Mutations in a minibinder against L-dopachrome isomerase

The target is L-dopachrome isomerase from Schizopora paradoxa, or possibly one domain of it. The site comprises the N-terminus and nearby loops and helices, and the binder is a helical protein of 79 residues. All structures and outcomes are computational predictions, and the estimated effects on binding have not been tested experimentally.

Target sequence: MPFIQLETNIKVEDSKTLVTKLSKLSSRLLGRPESLILVKYTHNEALCFDGTFEPAFCLQAASLGDFSPEKNPGLIAEYTAFLKENLPGADDKRGFVVFHDPGPDSIGFTGTTIAQLLKKAKEGSQ

Starting binder sequence: NNLTPEQLEEAAEDALALLLLEFEFYRKRYGSKMDKESLELFYEQLEEIRKKKYPYMSEDVKKKYKKFEKFLKKKIKEQ

Folding the sequences together gives this model.
Amino acid sequence: MPFIQLETNIKVEDSKTLVTKLSKLSSRLLGRPESLILVKYTHNEALCFDGTFEPAFCLQAASLGDFSPEKNPGLIAEYTAFLKENLPGADDKRGFVVFHDPGPDSIGFTGTTIAQLLKKAKEGSQ
Amino acid sequence: NNLTPEQLEEAAEDALALLLLEFEFYRKRYGSKMDKESLELFYEQLEEIRKKKYPYMSEDVKKKYKKFEKFLKKKIKEQ
């Protein structure tokens, strides 16, 4: 159920290729098929870091059970390397990579919460 | 964190249940078009659960684990 959001003041000519690459990277890094990965790219010319509009980025990733203090440094390194390679002029000193586990009660799919889907699945398979 | 035995058992059940739910959505979407690479990703996630949480699983959850493991091995071999 990963949801990846990239916001940057860096304009990319082929944003669909960028999100396709980010989706495949996220599938490999998080060990989940792309079929449940949602990726968003936003160009925001007003994105500001250190009080300036020079190249900057923010990548936020939300997922259930994929983040921990042990895993996160490696994941952040991989996402940072991707951004430096694919965002022209990106500087790893001018952006954040942020991870969030929303919990199963705070993420929805198919019109209900993941918590409700899990509850029904546990009842049905017993 | 020092989790209680009951909290460890619940965490183990929830981890497997989430993986099974994610697999069910994948299977419904792709049906006979399920690919080896994706099936191997599910198997790798299942092995991670085994390494960390299998000792805390109830007998019913262990049965579900083994059933899913057997199914994935079969499907991967069929690719």
């Amino acid at each position: 159920m990963p949801f990846i959001q990239l916001e940057t003041n860096i304009k990319v000519e082929d944003s669909k290729t960028l999100v396709t690459k980010l989706s495949k990277l996220s599938s490999r890094l998080l060990g989940r098929p792309e079929s449940l990965i949602l990726v968003k790219y936003t160009h925001n010319e007003a994105l500001c870091f250190d009080g300036t509009f020079e190249p900057a980025f923010c990548l936020q990733a939300a997922s259930l059970g994929d983040f921990s203090p042990e895993k996160n440094p490696g994941l952040i390194a991989e996402y940072t390397a991707f951004l430096k390679e694919n965002l022209p002029g990106a500087d790893d000193k001018r952006g954040f990579v942020v991870f969030h586990d929303p919990g199963p009660d705070s993420i929805g799919f198919t019109g209900t919460t993941i918590a409700q889907l899990l509850k029904k699945a546990k009842e049905g398979s017993q | 964190n020092n989790l209680t035995p009951e909290q460890l058992e619940e965490a183990a059940e929830d981890a497997l249940a989430l993986l099974l739910l994610e697999f069910e959505f994948y299977r419904k979407r792709y049906g006979s078009k399920m690919d080896k690479e994706s099936l191997e990703l599910f198997y790798e996630q299942l092995e991670e659960i085994r390494k960390k949480k299998y000792p805390y699983m109830s007998e019913d959850v262990k049965k579900k684990y083994k059933k899913f493991e057997k199914f994935l091995k079969k499907k991967i071999k069929e690719q």

The target offers nonpolar surface at Met1, Pro33, Leu36, Leu64, Phe109, Ile114, Leu117 and Leu118, and charge at Arg32, Asp66, Lys71 and Lys122. Each candidate is made from, and compared with, the best design so far, called the incumbent. Mutations are always in the binder.

1. Leu19→Glu + Glu22→Leu + Ile49→Val. Glu22, in the first helix, forms a salt bridge with target Arg32, hydrogen-bonds to the Met1 backbone and touches Leu36; Leu19 and Ile49 make no lasting target contact. The modelled interaction gets stronger, and this candidate becomes the incumbent. Glu19 takes over the salt bridge, Leu22 lies against target Met1, and Val49 stays off the interface. Relocating the charge may free position 22 for nonpolar packing, though the individual contributions are unresolved.

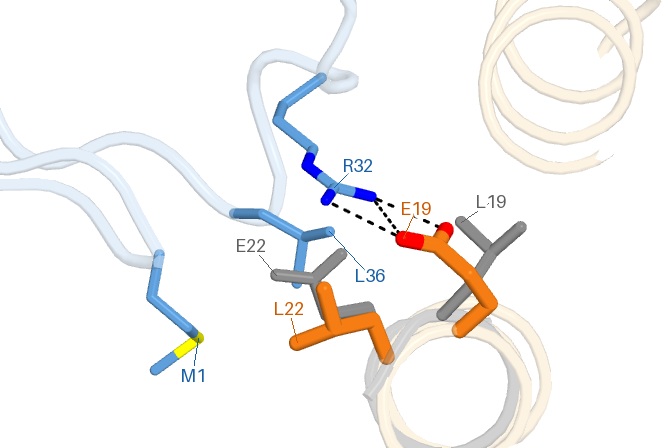
Glu22→Leu and Leu19→Glu near target Met1, Arg32 and Leu36, with old side chains gray, new ones orange and target residues blue. Here and below, any dashes link polar atoms that lie close in one sampled model; a bond that most other predictions lack is treated as absent in the text.

2. Leu21→Gly. This first-helix leucine rests against target Leu117 and Leu118. The mutation is predicted to be harmful and is dropped. Gly21 reaches neither residue, and hydrogen bonds from binder Arg29 to target Ser35 and binder Lys64 to target Ser125 disappear. Glycine probably leaves hydrophobic surface uncovered and may also loosen the helix.

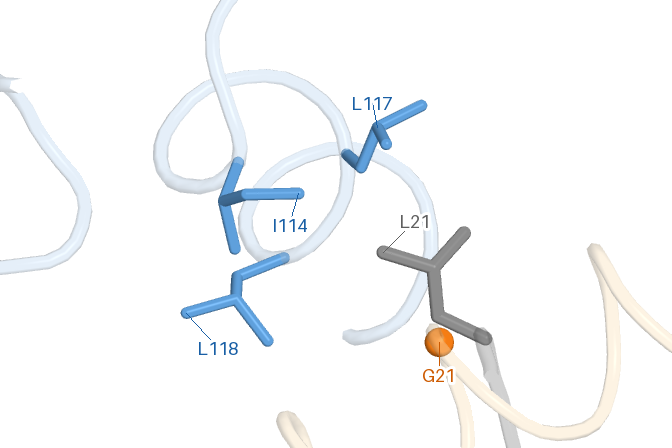
Leu21→Gly beside target Ile114, Leu117 and Leu118.

3. Leu18→Tyr. Leu18, also in the first helix, touches target Leu64. Tyrosine is predicted to be advantageous and is carried forward. It keeps that contact, extends to target Ile114 and hydrogen-bonds to the Met1 backbone. A large ring with a polar tip appears to suit this spot, where nonpolar side chains surround an accessible backbone group.

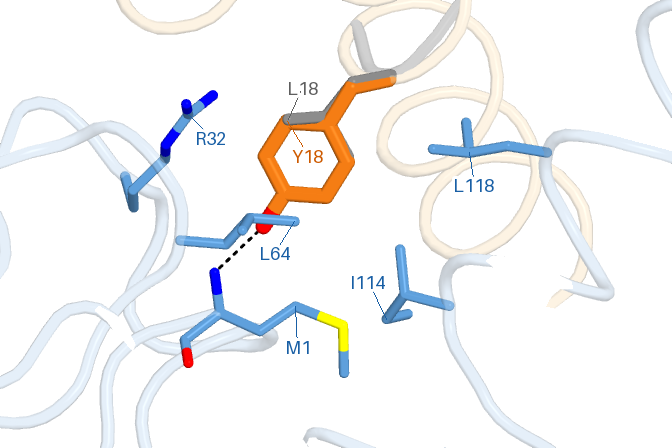
Leu18→Tyr among target Met1, Leu64 and Ile114.

4. Ala17→Leu + Gln45→Lys. Ala17 touches target Lys122, while Gln45, in the second helix, hydrogen-bonds to the backbone of target Leu30 and lies along Gly31 and Arg32. The pair strengthens the modelled interaction and joins the incumbent. Leu17 still meets Lys122. Lys45 retains the glutamine's contacts and adds a salt bridge to target Asp66, while binder Glu10 and Glu48 pair with target Lys122 and Lys71, respectively. These attractions plausibly outweigh the proximity of Lys45 to the positive target residues Arg32 and Lys71, but neither mutation is tested alone.

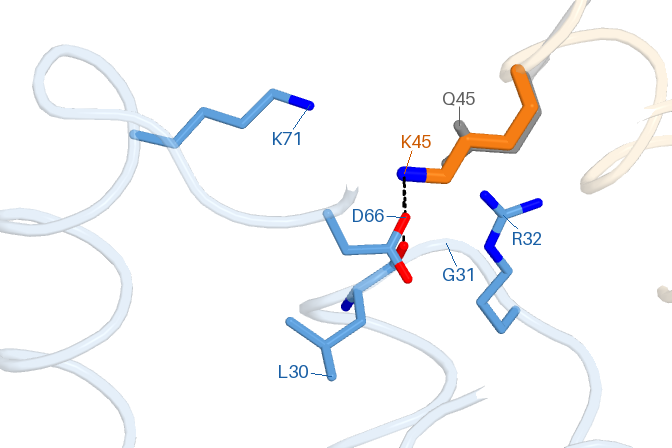
Gln45→Lys near target Leu30, Arg32, Asp66 and Lys71.

5. Tyr18→Thr + Leu22→Asn + Arg29→Lys. Tyr18 engages target Met1, Leu64 and Ile114, Leu22 contacts Met1, Arg32 and Leu36, and Arg29 only grazes Ser35. The set is predicted to be severely damaging and is discarded. Thr18 keeps only Leu64, and Asn22 and Lys29 merely brush the target. Small polar residues at 18 and 22 probably leave the nonpolar surface around target Met1 poorly covered.

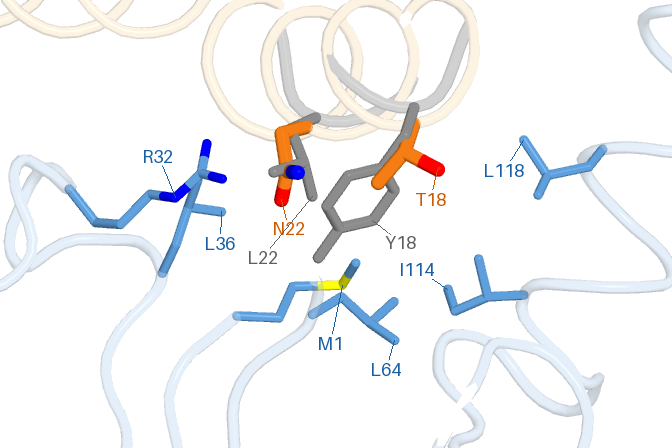
Leu22→Asn and Tyr18→Thr facing target Met1, Leu36, Leu64 and Ile114.

6. Tyr18→Leu + Glu37→Ser. Tyr18 spans target Met1, Leu64 and Ile114, whereas Glu37 lies off the interface. The modelled interaction gets weaker, so the incumbent stands. Leu18 reaches only Leu64, Ser37 finds no partner, and binder Leu22 loses target Arg32 and Leu36. Undoing the mutation of candidate 3 is the likely cause.

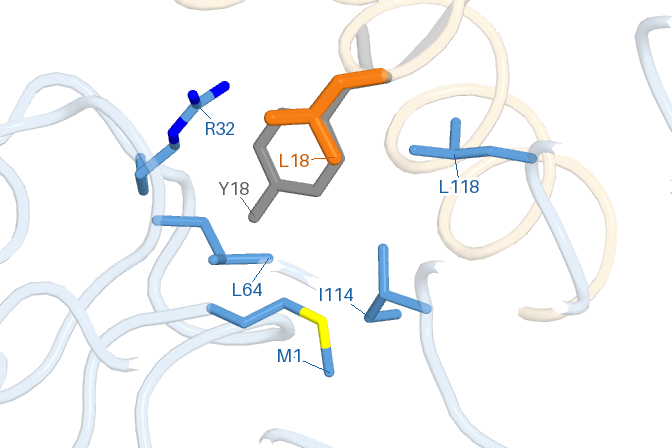
Tyr18→Leu near target Met1, Leu64 and Ile114.

7. Leu17→Phe + Leu41→Val + Glu48→Lys. Leu17 touches target Lys122, Leu41 covers the Gly31–Pro33 loop, and Glu48 pairs with Lys71. This combination is predicted to be harmful and is not kept. Phe17 adds target Ala121 and Ser125, and Val41 still meets the loop, but Lys48 has no partner and binder Glu10 loses its bridge to Lys122. The lost salt bridges may cost more than the broader packing returns.

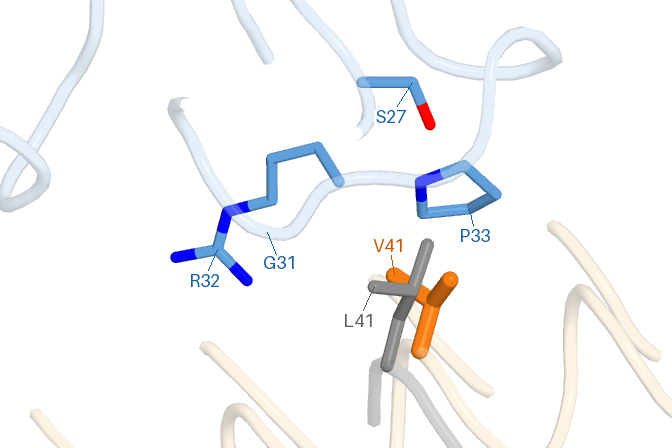
Leu41→Val beside target Gly31, Arg32 and Pro33.

8. Leu21→Ile + Lys33→Asn + Glu44→Asn. Leu21 at this stage contacts target Ile114 and Leu117; Lys33, in a binder loop, and Glu44, in the second helix, have no lasting partners. The mutations are predicted to be helpful, giving a new incumbent. Ile21 sits against target Leu117 and Leu118, binder Leu17 gains Ala121, and both asparagines stay clear of the target. The branched side chain may seat the first helix better, although indirect effects of the asparagines cannot be excluded.

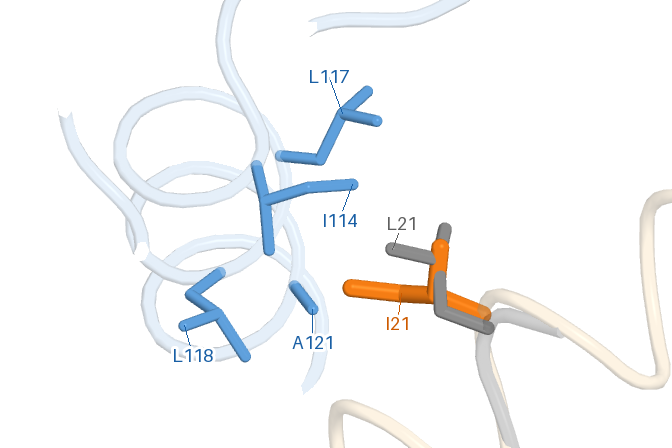
Leu21→Ile against target Leu117, Leu118 and Ala121.

9. Glu13→Leu + Leu20→Ile + Ser38→Asp. Glu13 leans on target Lys122 and Ser38 on Pro33, while Leu20 is off the interface. The set is predicted to be tolerated, without a clear gain, and the incumbent remains. Leu13 and Asp38 keep the same partners, and Ile20 acquires none. These contacts seem not to depend on the original side chains.

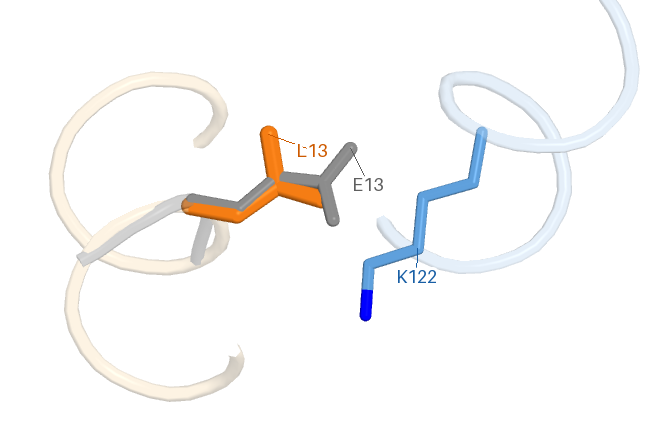
Glu13→Leu next to target Lys122.

10. Glu10→Arg + Tyr18→Phe + Lys45→Met. Glu10 pairs with target Lys122, Tyr18 hydrogen-bonds to the Met1 backbone, and Lys45 bonds to the Leu30 backbone and Asp66. A weaker modelled interaction rules this candidate out. Arg10 scarcely reaches Lys122, Phe18 keeps the nonpolar contacts but lacks the hydrogen bond, and Met45 touches only target Arg32. Binder Glu48 also loses target Lys71. Each mutation removes polar bonding, so any of them could contribute.

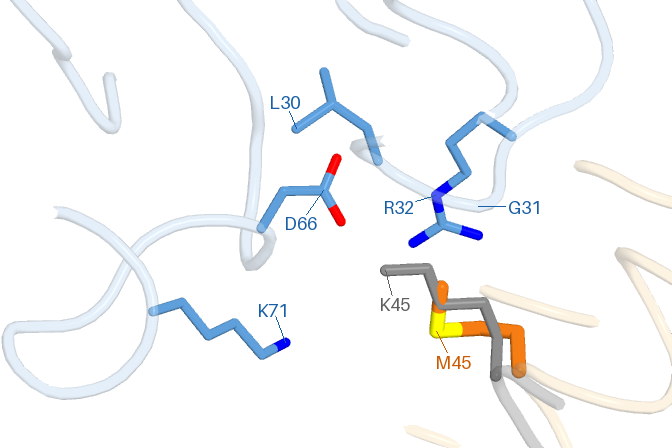
Lys45→Met near target Leu30, Arg32, Asp66 and Lys71.

11. Glu40→Lys + Phe42→Ala. In the second helix, Glu40 has no target partner and Phe42 lies against target Pro33 and Leu36. The pair is predicted to be damaging and is set aside. Neither new residue holds a target contact, and binder Ser38 slips off Pro33. Removing the ring from this nonpolar patch is the likelier cause.

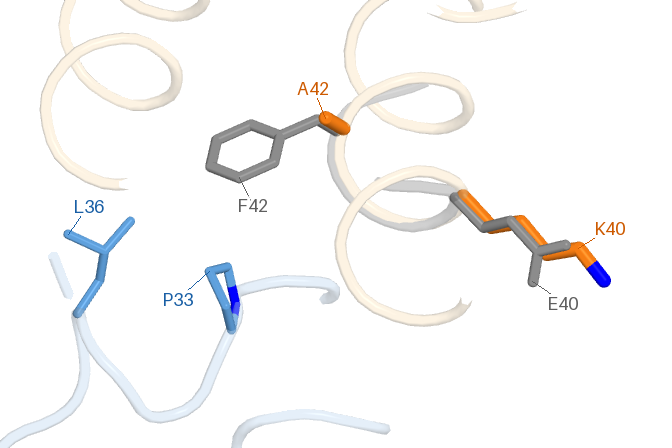
Phe42→Ala and Glu40→Lys, with target Pro33 and Leu36.

12. Asn1→Ser + Tyr65→Phe + Lys73→Glu. These residues, at the binder's N-terminus and in its third helix, make no lasting target contact. The modelled interaction is essentially unchanged, as is the incumbent. The replacements also stay off the interface, which presumably explains their small effect.

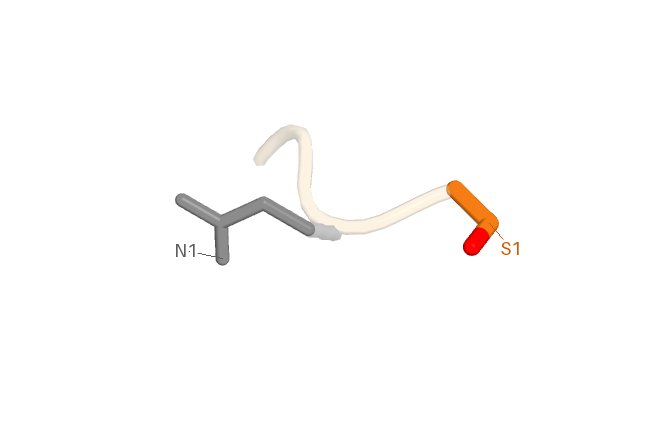
Asn1→Ser, with the old binder laid onto the new pose and no target residue close enough to draw.

13. Glu13→Leu. Glu13 touches target Lys122 without forming a salt bridge. On its own the mutation is predicted to be harmless, but it is not adopted. Leu13 keeps the contact, probably because either residue can lie along the lysine's hydrocarbon stem. The hydrogen bond from binder Lys64 to target Ser125 disappears at no evident cost.

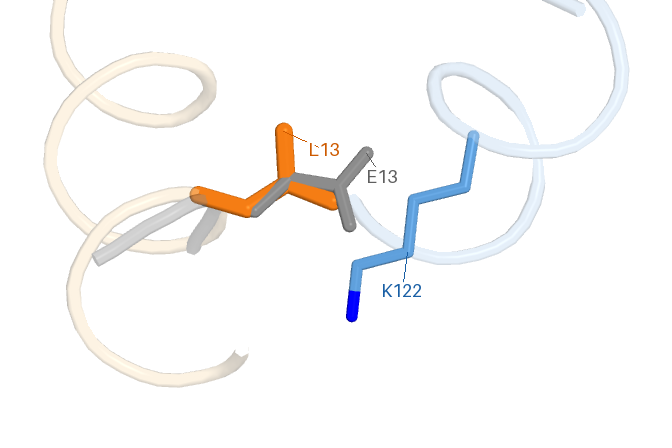
Glu13→Leu beside target Lys122.

14. Leu17→Met + Tyr18→His + Leu41→Phe. Leu17 contacts target Ala121 and Lys122, Tyr18 contacts Met1, Leu64 and Ile114, and Leu41 covers Gly31–Pro33. The modelled interaction gets much weaker, and the incumbent is retained. Met17 and Phe41 preserve their partners, whereas His18 keeps only Leu64. The shorter, more polar ring is the main suspect, though the other mutations may add strain.

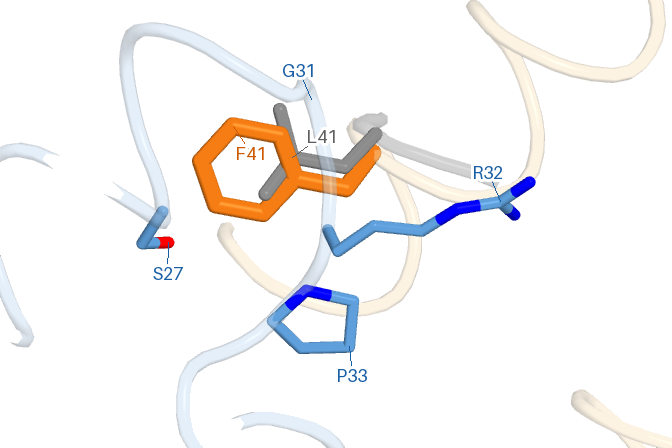
Leu41→Phe over target Gly31, Arg32 and Pro33.

15. Leu22→Glu + Ser38→Phe + Lys45→Asn. Leu22 touches target Met1 and Leu36, Ser38 touches Pro33, and Lys45 links the Leu30–Arg32 stretch to Asp66. Together the mutations are predicted to be very harmful, and none is kept. Glu22 regains its original bonds to Met1 and Arg32, and Phe38 stays on Pro33, but Asn45 holds only a hydrogen bond to the target Gly31 backbone. Binder Leu41 and Phe42 also lose contacts, suggesting a loosened second helix for which Glu22 cannot compensate.

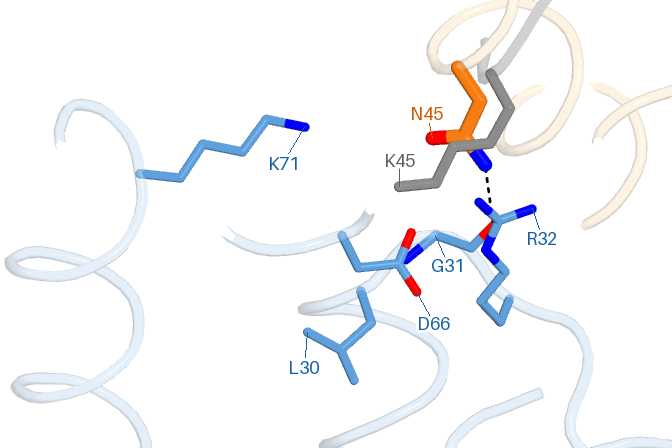
Lys45→Asn near target Leu30, Gly31, Arg32 and Asp66.

16. Tyr30→Lys + Phe42→Asn + Lys45→His. Tyr30 rests on target Ser35, Phe42 on Pro33 and Leu36, and Lys45 pairs with Asp66. The modelled interaction weakens sharply, and the candidate is rejected. Lys30 leaves the target and Asn42 only skims Pro33. His45 hydrogen-bonds to target Leu30, Gly31 and Arg32 but misses Asp66. Extra hydrogen bonds apparently cannot replace the aromatic packing and the salt bridge.

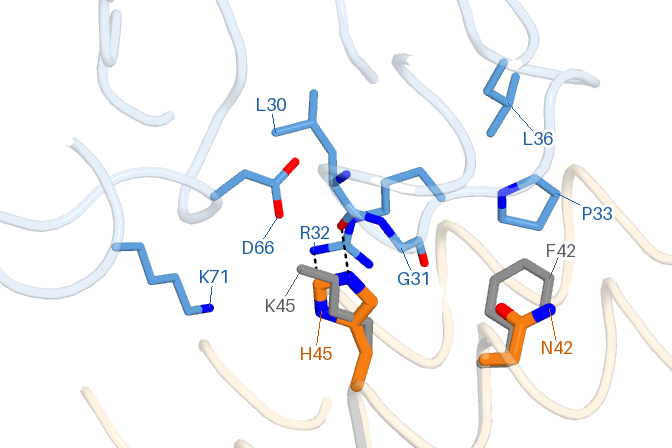
Lys45→His and Phe42→Asn near target Leu30, Arg32, Pro33, Leu36 and Asp66.

17. Ile21→Val + Phe25→Thr + Leu41→Tyr. Ile21 contacts target Leu117 and Leu118, Phe25 meets Phe109, and Leu41 covers Gly31–Pro33. The set is predicted to be damaging and goes no further. Val21 loses Leu118, while Thr25 and Tyr41 keep the same partners. Smaller side chains at 21 and 25 probably bury less nonpolar surface, although the tyrosine may also contribute.

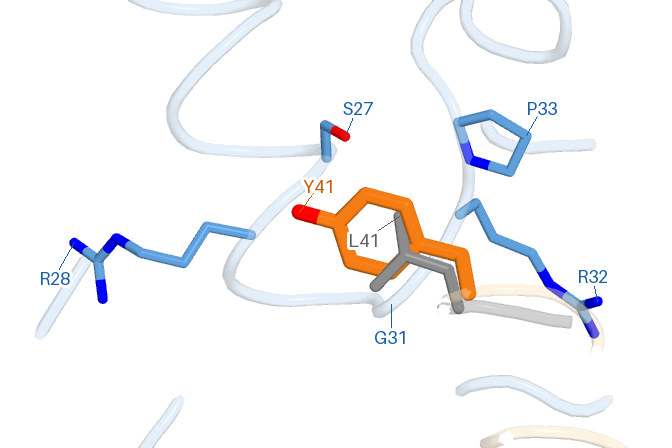
Leu41→Tyr beside target Gly31, Arg32 and Pro33.

18. Leu22→Trp. Leu22 sits against target Met1 and Leu36. Tryptophan weakens the modelled interaction, so leucine stays. Trp22 keeps both partners and adds target Phe109 and Ile114, yet binder Tyr18 loses its hydrogen bond to Met1. The bulky ring may crowd the neighbouring tyrosine, offsetting the wider contact.

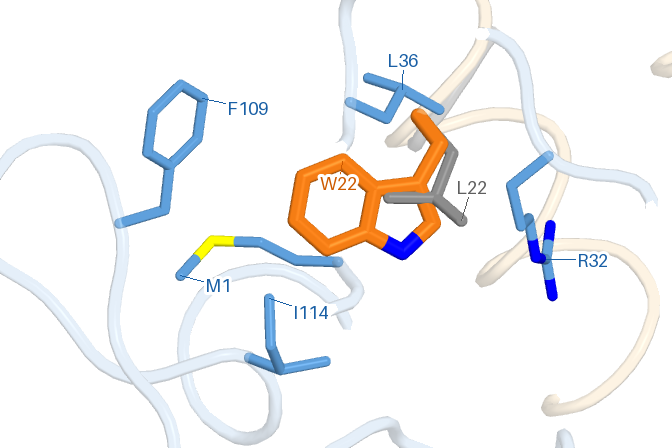
Leu22→Trp among target Met1, Leu36, Phe109 and Ile114.

19. Ser58→Thr. Ser58 lies in a binder loop away from the target. The mutation is predicted to be tolerated but offers no clear benefit and is not retained. Thr58 likewise has no target partner, consistent with the neutral result.

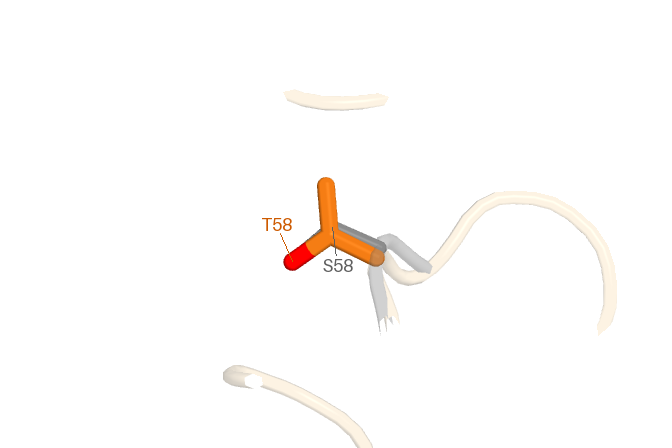
Ser58→Thr, with no target residue close enough to draw.

The best design overall is candidate 8, which accumulates the mutations of candidates 1, 3, 4 and 8. Its modelled interaction is much stronger than that of the starting binder, and its interface is predicted with confidence.

Final binder sequence: NNLTPEQLEEAAEDALLYELILFEFYRKRYGSNMDKESLELFYNKLEEVRKKKYPYMSEDVKKKYKKFEKFLKKKIKEQ

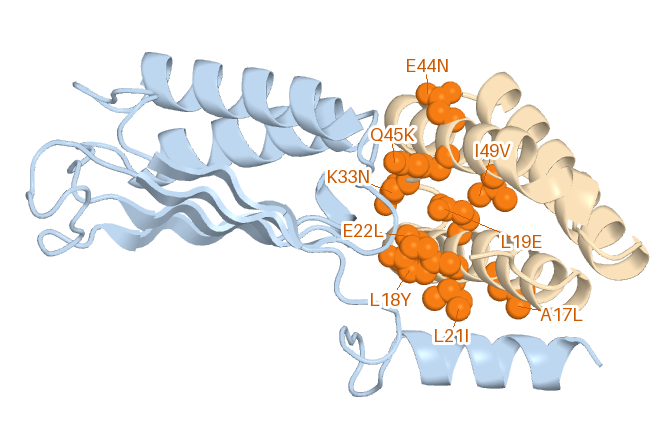
The final complex, with the target pale blue, the binder pale orange and side chains that differ from the start as orange spheres.

On the binder's first helix, the predictions favor tyrosine at 18, hydrogen-bonding to target Met1 while covering Leu64 and Ile114. They favor medium-sized aliphatic residues nearby: isoleucine at 21 against target Leu117 and Leu118, and leucine at 22 against Met1 and Leu36. On the second helix, they favor phenylalanine at 42 over target Pro33 and Leu36, and lysine at 45 reaching both the Leu30 backbone and Asp66. The preferred design also sets binder Leu17, Phe25 and Leu41 against target Ala121, Phe109 and the Gly31–Pro33 loop, respectively. Its acidic residues meet the target's positive charges, with Glu10 and Asp14 at Lys122, Glu19 at Arg32 and Glu48 at Lys71.

The clearest things to avoid in the models are glycine at binder position 21, tryptophan at 22 and leucine in place of Tyr18. Evidence from combined mutations also argues against other replacements at 18, polar residues at 22, small residues at 42, loss of Lys45 and charge reversal at 10 or 48. Position 13 and the tested positions in the third helix and its preceding loop appear permissive.